# Fitting a nanobody to the phosphatase OCA1

How does a binder cover a greasy patch while satisfying the polar groups around it? This site on OCA1, a putative tyrosine-protein phosphatase from Meyerozyma guilliermondii, mixes helical leucines and a loop tryptophan with glutamates and exposed backbone. All structures and binding effects here are computed, and none is measured.

Target sequence: MSRKVVQPPSLRIIPPLNFCPVEKQLYRSGQPSIINQSFLQDLNLKTIIWLASEEPQEEFLDYCSMNSINIEFVGMINDDYSYQNVNPWDSLNETTIKKALELICDRNNYPMLVCCGMGRHRTGTVIGCLRRLQGWNLASVSEEYRRFTGARGGRILVELLIEGFDISTVEIGSGKGSSMARKKR

Starting nanobody: EVQLVESGGGLVQPGGSLTLSCAASGFSFTGAIMAWYRQAPGKKRELVAGINDRGRTGYMDSVKGRFTISRDNAKNSVYLQMNSLRAEDTAVYYCAALDILSPGPFSYWGQGTLVTVSS

The predicted pose of the binder on its target:
Amino acid sequence: MSRKVVQPPSLRIIPPLNFCPVEKQLYRSGQPSIINQSFLQDLNLKTIIWLASEEPQEEFLDYCSMNSINIEFVGMINDDYSYQNVNPWDSLNETTIKKALELICDRNNYPMLVCCGMGRHRTGTVIGCLRRLQGWNLASVSEEYRRFTGARGGRILVELLIEGFDISTVEIGSGKGSSMARKKR
Amino acid sequence: EVQLVESGGGLVQPGGSLTLSCAASGFSFTGAIMAWYRQAPGKKRELVAGINDRGRTGYMDSVKGRFTISRDNAKNSVYLQMNSLRAEDTAVYYCAALDILSPGPFSYWGQGTLVTVSS
Repeated sequence: MSRKVVQPPSLRIIPPLNFCPVEKQLYRSGQPSIINQSFLQDLNLKTIIWLASEEPQEEFLDYCSMNSINIEFVGMINDDYSYQNVNPWDSLNETTIKKALELICDRNNYPMLVCCGMGRHRTGTVIGCLRRLQGWNLASVSEEYRRFTGARGGRILVELLIEGFDISTVEIGSGKGSSMARKKR
Repeated sequence: EVQLVESGGGLVQPGGSLTLSCAASGFSFTGAIMAWYRQAPGKKRELVAGINDRGRTGYMDSVKGRFTISRDNAKNSVYLQMNSLRAEDTAVYYCAALDILSPGPFSYWGQGTLVTVSS
């Protein structure tokens, strides 16, 4: 009896794992699926940057197509050797990070979601590098990254990658009046 | 071909010191992130320390203040200075490299060197 009492018309609004706003119209999360559809609808997404190596569910691809959401598959690069290679390094290379940042720095792609499997390390790498482009000090960049990695804390290698990333070569979306890159090294 | 060759392991008493070395070849060492991992019997391999191409370092909590990672780009070598060693530091230590400049994420592993901390 009591379990049925909570049956007023329930709107199932379920955010993806680890969901958070990064900035106005820029969001981060773990990879969404069809169960997140009602939540995602309210965001009016134009672009999803997909950093996970696994493909999205077919039902989610259909949802995106029907709602004119562009999925940029930036993280799908390791199919050739994953069969025989147990790789404890789950990181992004420089080319992939630059591609993601170029997409984020183009306002025509907004509203935007950046996601990987759990929304922790690959997502955290891209957002951390974005914060370096924006001139955040390294302590603040690291603190934000670690906020999303759970109780186990961050990965040393992800933090070293973010700290060492060469921001001087990244072009900001519009070349006029909005360049984030200052050649500091 | 890529090679990472560790050396310097051995038997040491608690409180003692040891320096591990890793000689690297076959990839762009200067642009790589270098790391030391360790694996104790019956446990998963864990990251101990890392150093990026700018010389910035990071350490697991249990070794901070006791271990120091360094690199010598002229010798294509990475080092782990281990001080104040404890029995819990007993493990096989592996040198590892991440070459983020490659079009794909590449990682490479050495064969390991055994460190035993025992009285």

Residues are numbered sequentially along each chain, not by an antibody scheme. Each variant is built on and compared with the working design, the best so far.

## F106Y

Phe106, in the binder's CDR3 loop, rests against target Tyr81. What does adding a hydroxyl do?

Predicted binding improves slightly, and F106Y enters the working design. Tyr106 only grazes target Tyr83, so the contacts leave the gain unexplained.

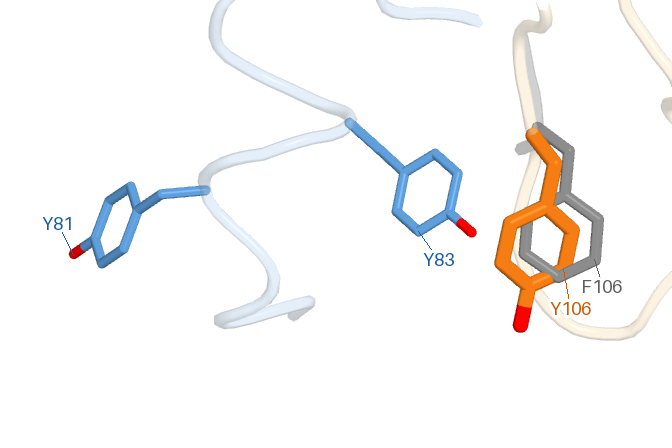
F106Y near target Tyr81 and Tyr83, with the old side chain gray, the new one orange and target residues blue. The close-ups each come from a single predicted structure, whose polar contacts are dashed; the text goes by what most predictions agree on, which may be fewer bonds.

## L98M + P103D

In CDR3, Leu98 lies against target Trp89, and the backbone of Pro103 hydrogen-bonds to target Asn93. How do methionine and aspartate compare?

Computed binding falls sharply, and both are discarded. In a shifted pose, Met98 meets target Ser91 and Leu157, while Asp103 bonds to target Tyr81 and Thr95. Binder Asn52 and Ile100 lose their hydrogen bonds to the target backbone. That may be the cost, though neither mutation can be blamed alone.

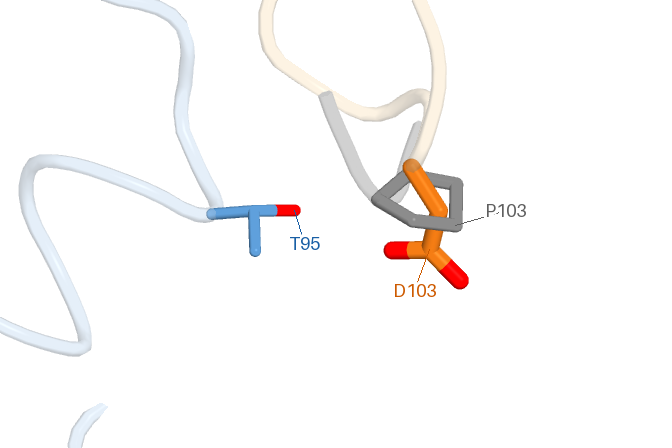
P103D and target Thr95, with the old binder laid onto the new pose.

## D53N

Asp53 in CDR2 scarcely reaches target Gly164. What happens when its acid becomes an amide?

Predicted affinity is higher, and D53N is carried forward. Asn53 sits against Gly164 and hydrogen-bonds to its backbone. A likely reason is that an amide can donate a hydrogen bond to a backbone carbonyl, which a charged carboxylate cannot.

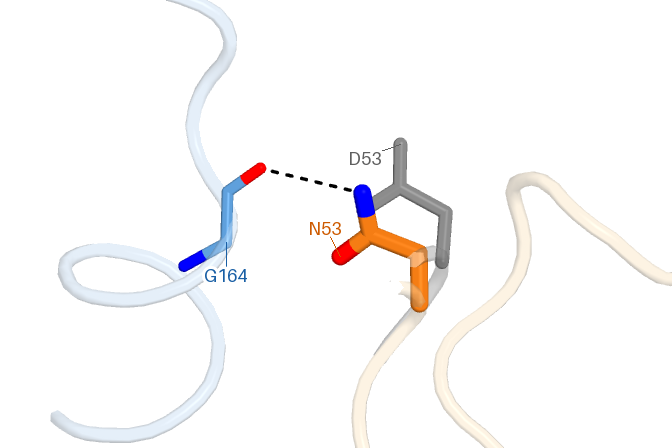
D53N beside target Gly164.

## P105S

The ring of CDR3 Pro105 leans on target Asn93. Does a more flexible, polar serine matter?

Predicted binding is essentially unchanged, so proline stays. Ser105 contacts target Asn87 and bonds to the Asn93 backbone, while binder Tyr106 bonds to target Tyr83. These gains may just offset lost rigidity and displaced water.

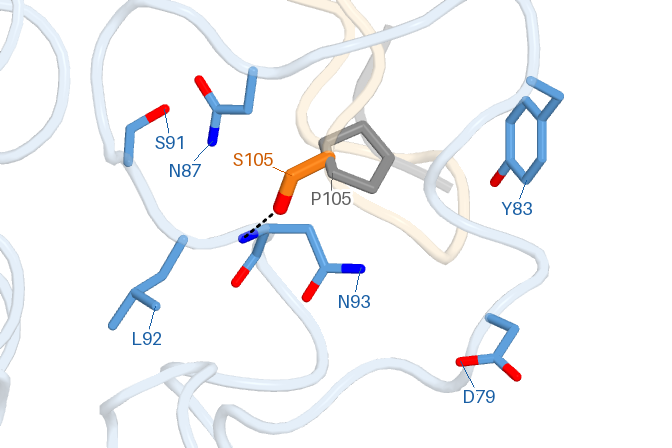
P105S among target residues including Tyr83, Asn87 and Asn93.

## N52K

Asn52 in CDR2 nestles against target Leu160 and hydrogen-bonds to its backbone. What does a long, positive lysine do here?

It is predicted to destabilize the complex severely and is rejected. The nanobody takes a different pose, with Lys52 bonding to target Ser142 and forming salt bridges to Glu159 and Glu163, close to the like charge of Arg146. The short amide probably helps set the original pose in a way that salt bridges cannot replace.

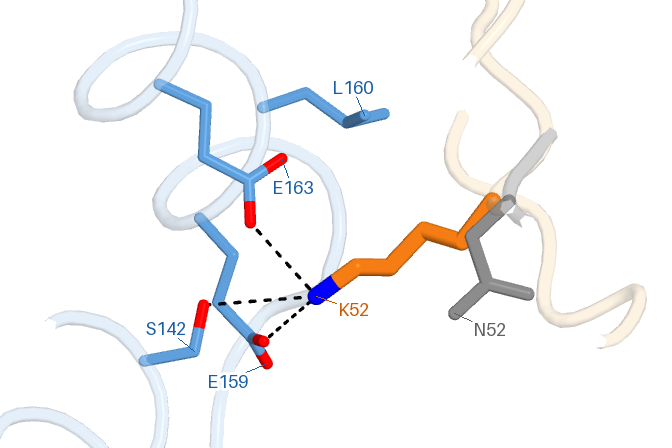
N52K with target Ser142, Glu159, Leu160 and Glu163, the old binder laid onto the new pose.

## S102G + P103D

In the working design's CDR3, Ser102 has no steady partner and Pro103 only brushes target Asn93. What follows from glycine and aspartate at these positions?

The variant underperforms in silico and is dropped. The pose shifts, with Gly102 skimming target Asn93 and Asp103 bonding to Asn93 and Thr95. Both variants containing P103D lose ground, which casts suspicion on the aspartate, but glycine could also loosen the loop.

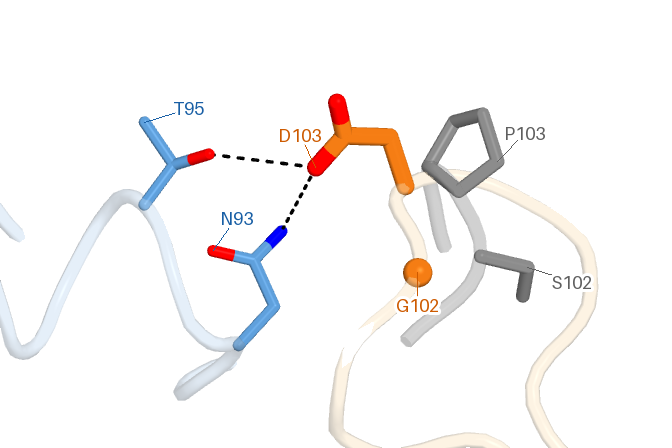
S102G + P103D near target Asn93 and Thr95.

## S107L

CDR3 Ser107 lightly touches target Val86, Pro88 and Trp89. How does a bulkier leucine fare?

Computed binding holds level, and serine remains. Leu107 settles against target Asn87 and Pro88, but extra hydrophobic bulk seems to add little along this loop.

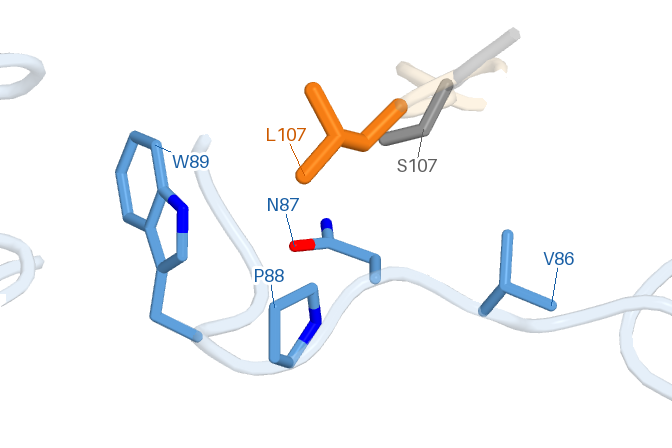
S107L alongside target Val86, Asn87, Pro88 and Trp89.

## R54H

Arg54 in CDR2 contacts target Gly164 and bonds to its backbone, while sitting near the positive target Arg132. Does histidine change the balance?

Predicted affinity is about the same, so the mutation is not kept. His54 still contacts Gly164 without the hydrogen bond, and binder Arg56 loses its salt bridge to target Glu163. Relief from charge repulsion may cancel those losses.

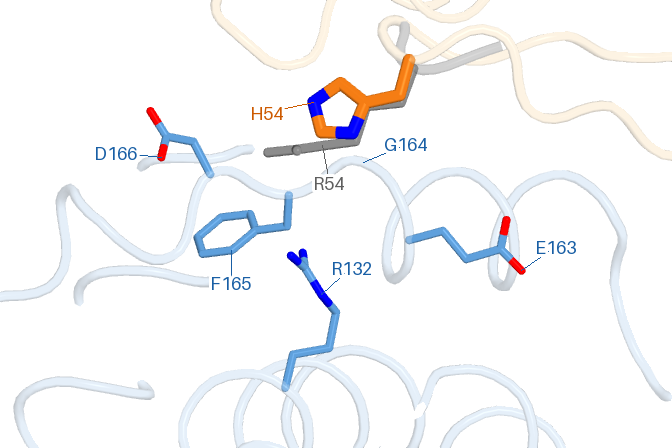
R54H with target Arg132 and Glu163 through Asp166.

## G58M

Gly58 in CDR2 makes only faint contact with target Ile156 and Leu160. What if it becomes methionine?

Predicted binding is reduced, and glycine stays. Met58 presses against target Ile156, Glu159 and Leu160, so lack of contact is not the problem. The side chain may crowd the helix, or the binder's backbone may favor glycine here.

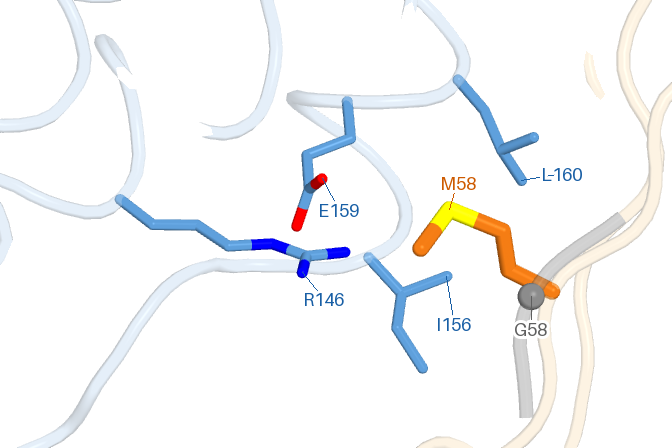
G58M near target Arg146, Ile156, Glu159 and Leu160.

## Y106M

In the current model, binder Tyr106 just brushes target Val86. What comes of trading its ring for methionine?

The variant performs about equally in silico, and tyrosine is retained. Met106 lies against target Asn85. This position changes partners from model to model, suggesting that it has no fixed pocket.

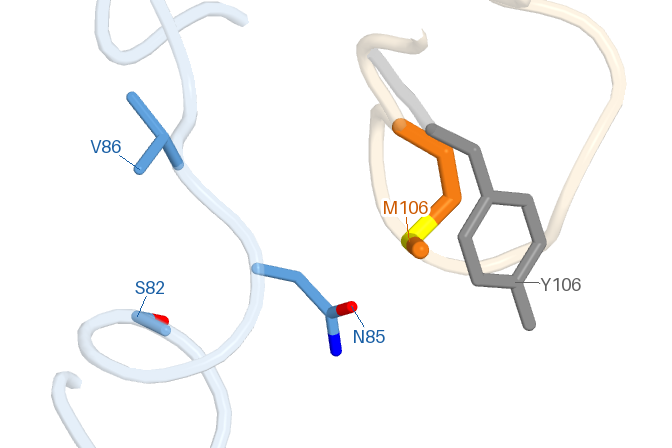
Y106M near target Ser82, Asn85 and Val86.

## R54V + L101S

Binder Arg54 still bonds to target Gly164 near Arg132, while CDR3 Leu101 hardly touches target Glu94. How do the smaller valine and serine perform?

Together they are predicted to stabilize the complex, and both join the working design. Val54 only grazes target Glu163 and Gly164, as Ser101 does Asn93 and Glu94. Nearby, binder Ser102 gains a hydrogen bond to target Thr95, and the backbone of binder Gly104 gains one to Asn93.

Less repulsion and a better-seated CDR3 could both contribute. Neither mutation is tested alone, and R54H suggests that simply removing the arginine is not enough.

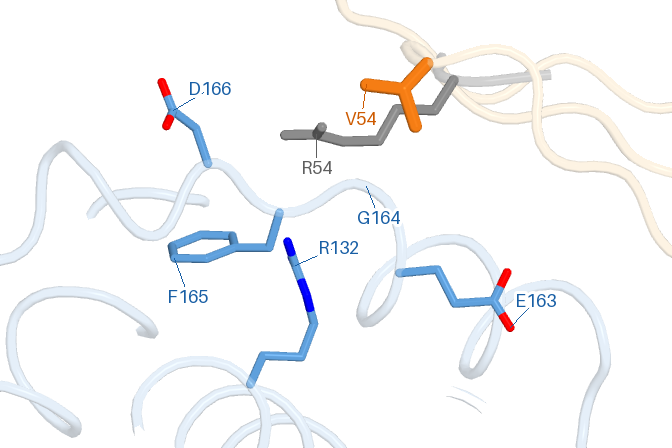
R54V with target Arg132 and Glu163 through Asp166.

## P103N

The backbone of binder Pro103 now bonds to target Asn93. What is the effect of asparagine?

Computed binding hardly moves, and proline stays. Asn103 skims target Met76, Asn78 and Asn93. The hydrogen bonds from binder positions 102 to 104 give way to one between the Ser102 backbone and Asn93. Proline thus appears dispensable, so any harm from aspartate may lie in its charge.

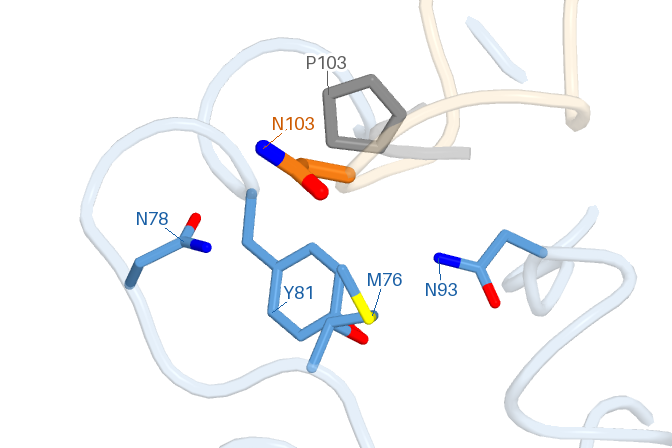
P103N among target Met76, Asn78, Tyr81 and Asn93.

## L98F

Binder Leu98 sits against target Trp89 and Ser91. Does an aromatic ring make a difference?

Predicted affinity is similar, and leucine is kept. Phe98 touches target Pro88, Trp89 and Leu157, while CDR3 exchanges some hydrogen bonds for others. Either hydrophobic side chain seems adequate beside the tryptophan.

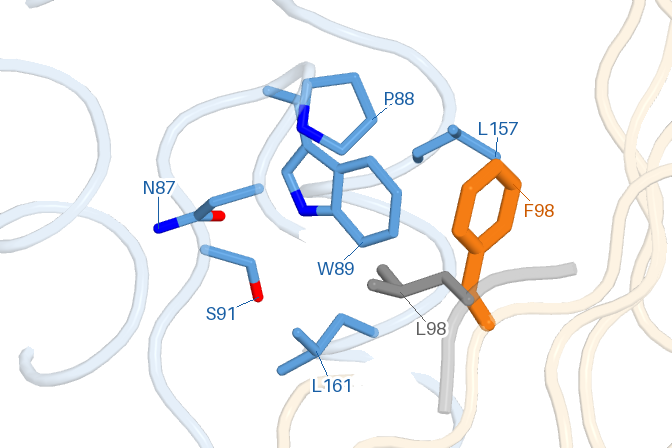
L98F with target residues including Pro88, Trp89, Ser91 and Leu157.

## I100Y

CDR3 Ile100 contacts target Asn93, Glu94 and Leu161, and its backbone bonds to that of Glu94. How does the site respond to tyrosine?

Predicted binding is roughly unchanged, so isoleucine remains. The pose shifts, yet Tyr100 keeps the Leu161 contact and the backbone bond. That bond needs no particular side chain, which may explain the tolerance.

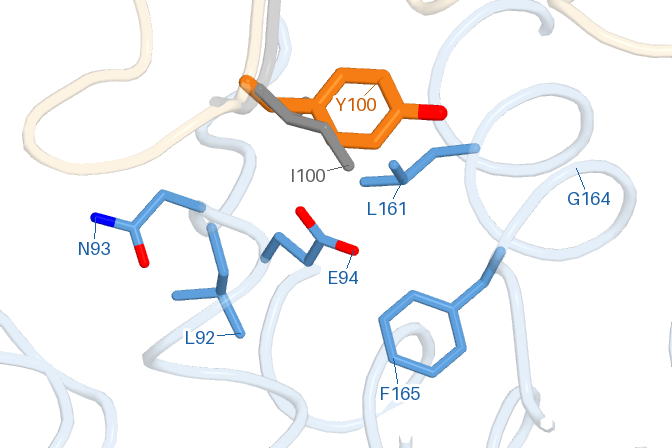
I100Y with target residues including Asn93, Glu94 and Leu161.

## D53N + R54V + L101S + F106Y

The best design in the series carries these four mutations. It far outperforms the starting nanobody in silico, and its interface is predicted with confidence.

Final sequence: EVQLVESGGGLVQPGGSLTLSCAASGFSFTGAIMAWYRQAPGKKRELVAGINNVGRTGYMDSVKGRFTISRDNAKNSVYLQMNSLRAEDTAVYYCAALDISSPGPYSYWGQGTLVTVSS

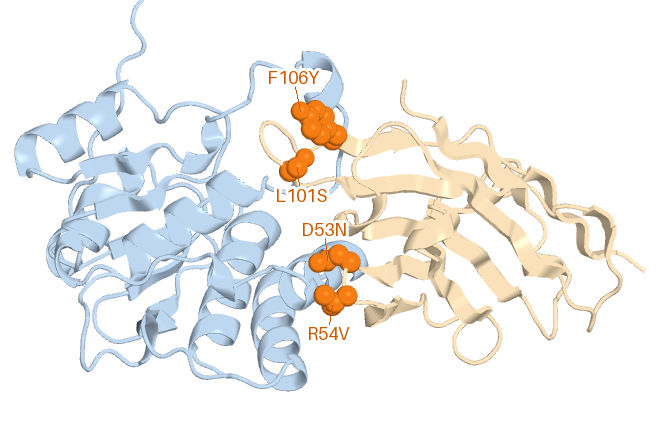
The final complex, with the target pale blue, the binder pale orange and side chains that differ from the start as orange spheres.

## What OCA1 wants from a binder

The predictions favor hydrophobic cover for the target's helical Ile156, Leu157, Leu160 and Leu161, supplied here by binder Ile33, Tyr37 and Leu47. Beside that patch they favor short amides, with binder Asn52 and Asn53 bonding to the target backbone at Leu160 and Gly164. Binder Arg56 adds a salt bridge to target Glu163, although neither it nor the three hydrophobic residues is varied here.

In CDR3, the models accept leucine or phenylalanine at 98 against target Trp89, and isoleucine or tyrosine at 100 with a backbone bond to target Glu94. They favor binder Val54 and Ser101 as a pair, and slightly prefer tyrosine to phenylalanine at 106, where methionine does about as well as tyrosine.

The predictions argue against lysine at binder position 52, methionine at 58 and, less certainly, aspartate at 103. Each makes new contacts in a variant with lower computed binding, so a new contact is best judged by how the whole interface responds.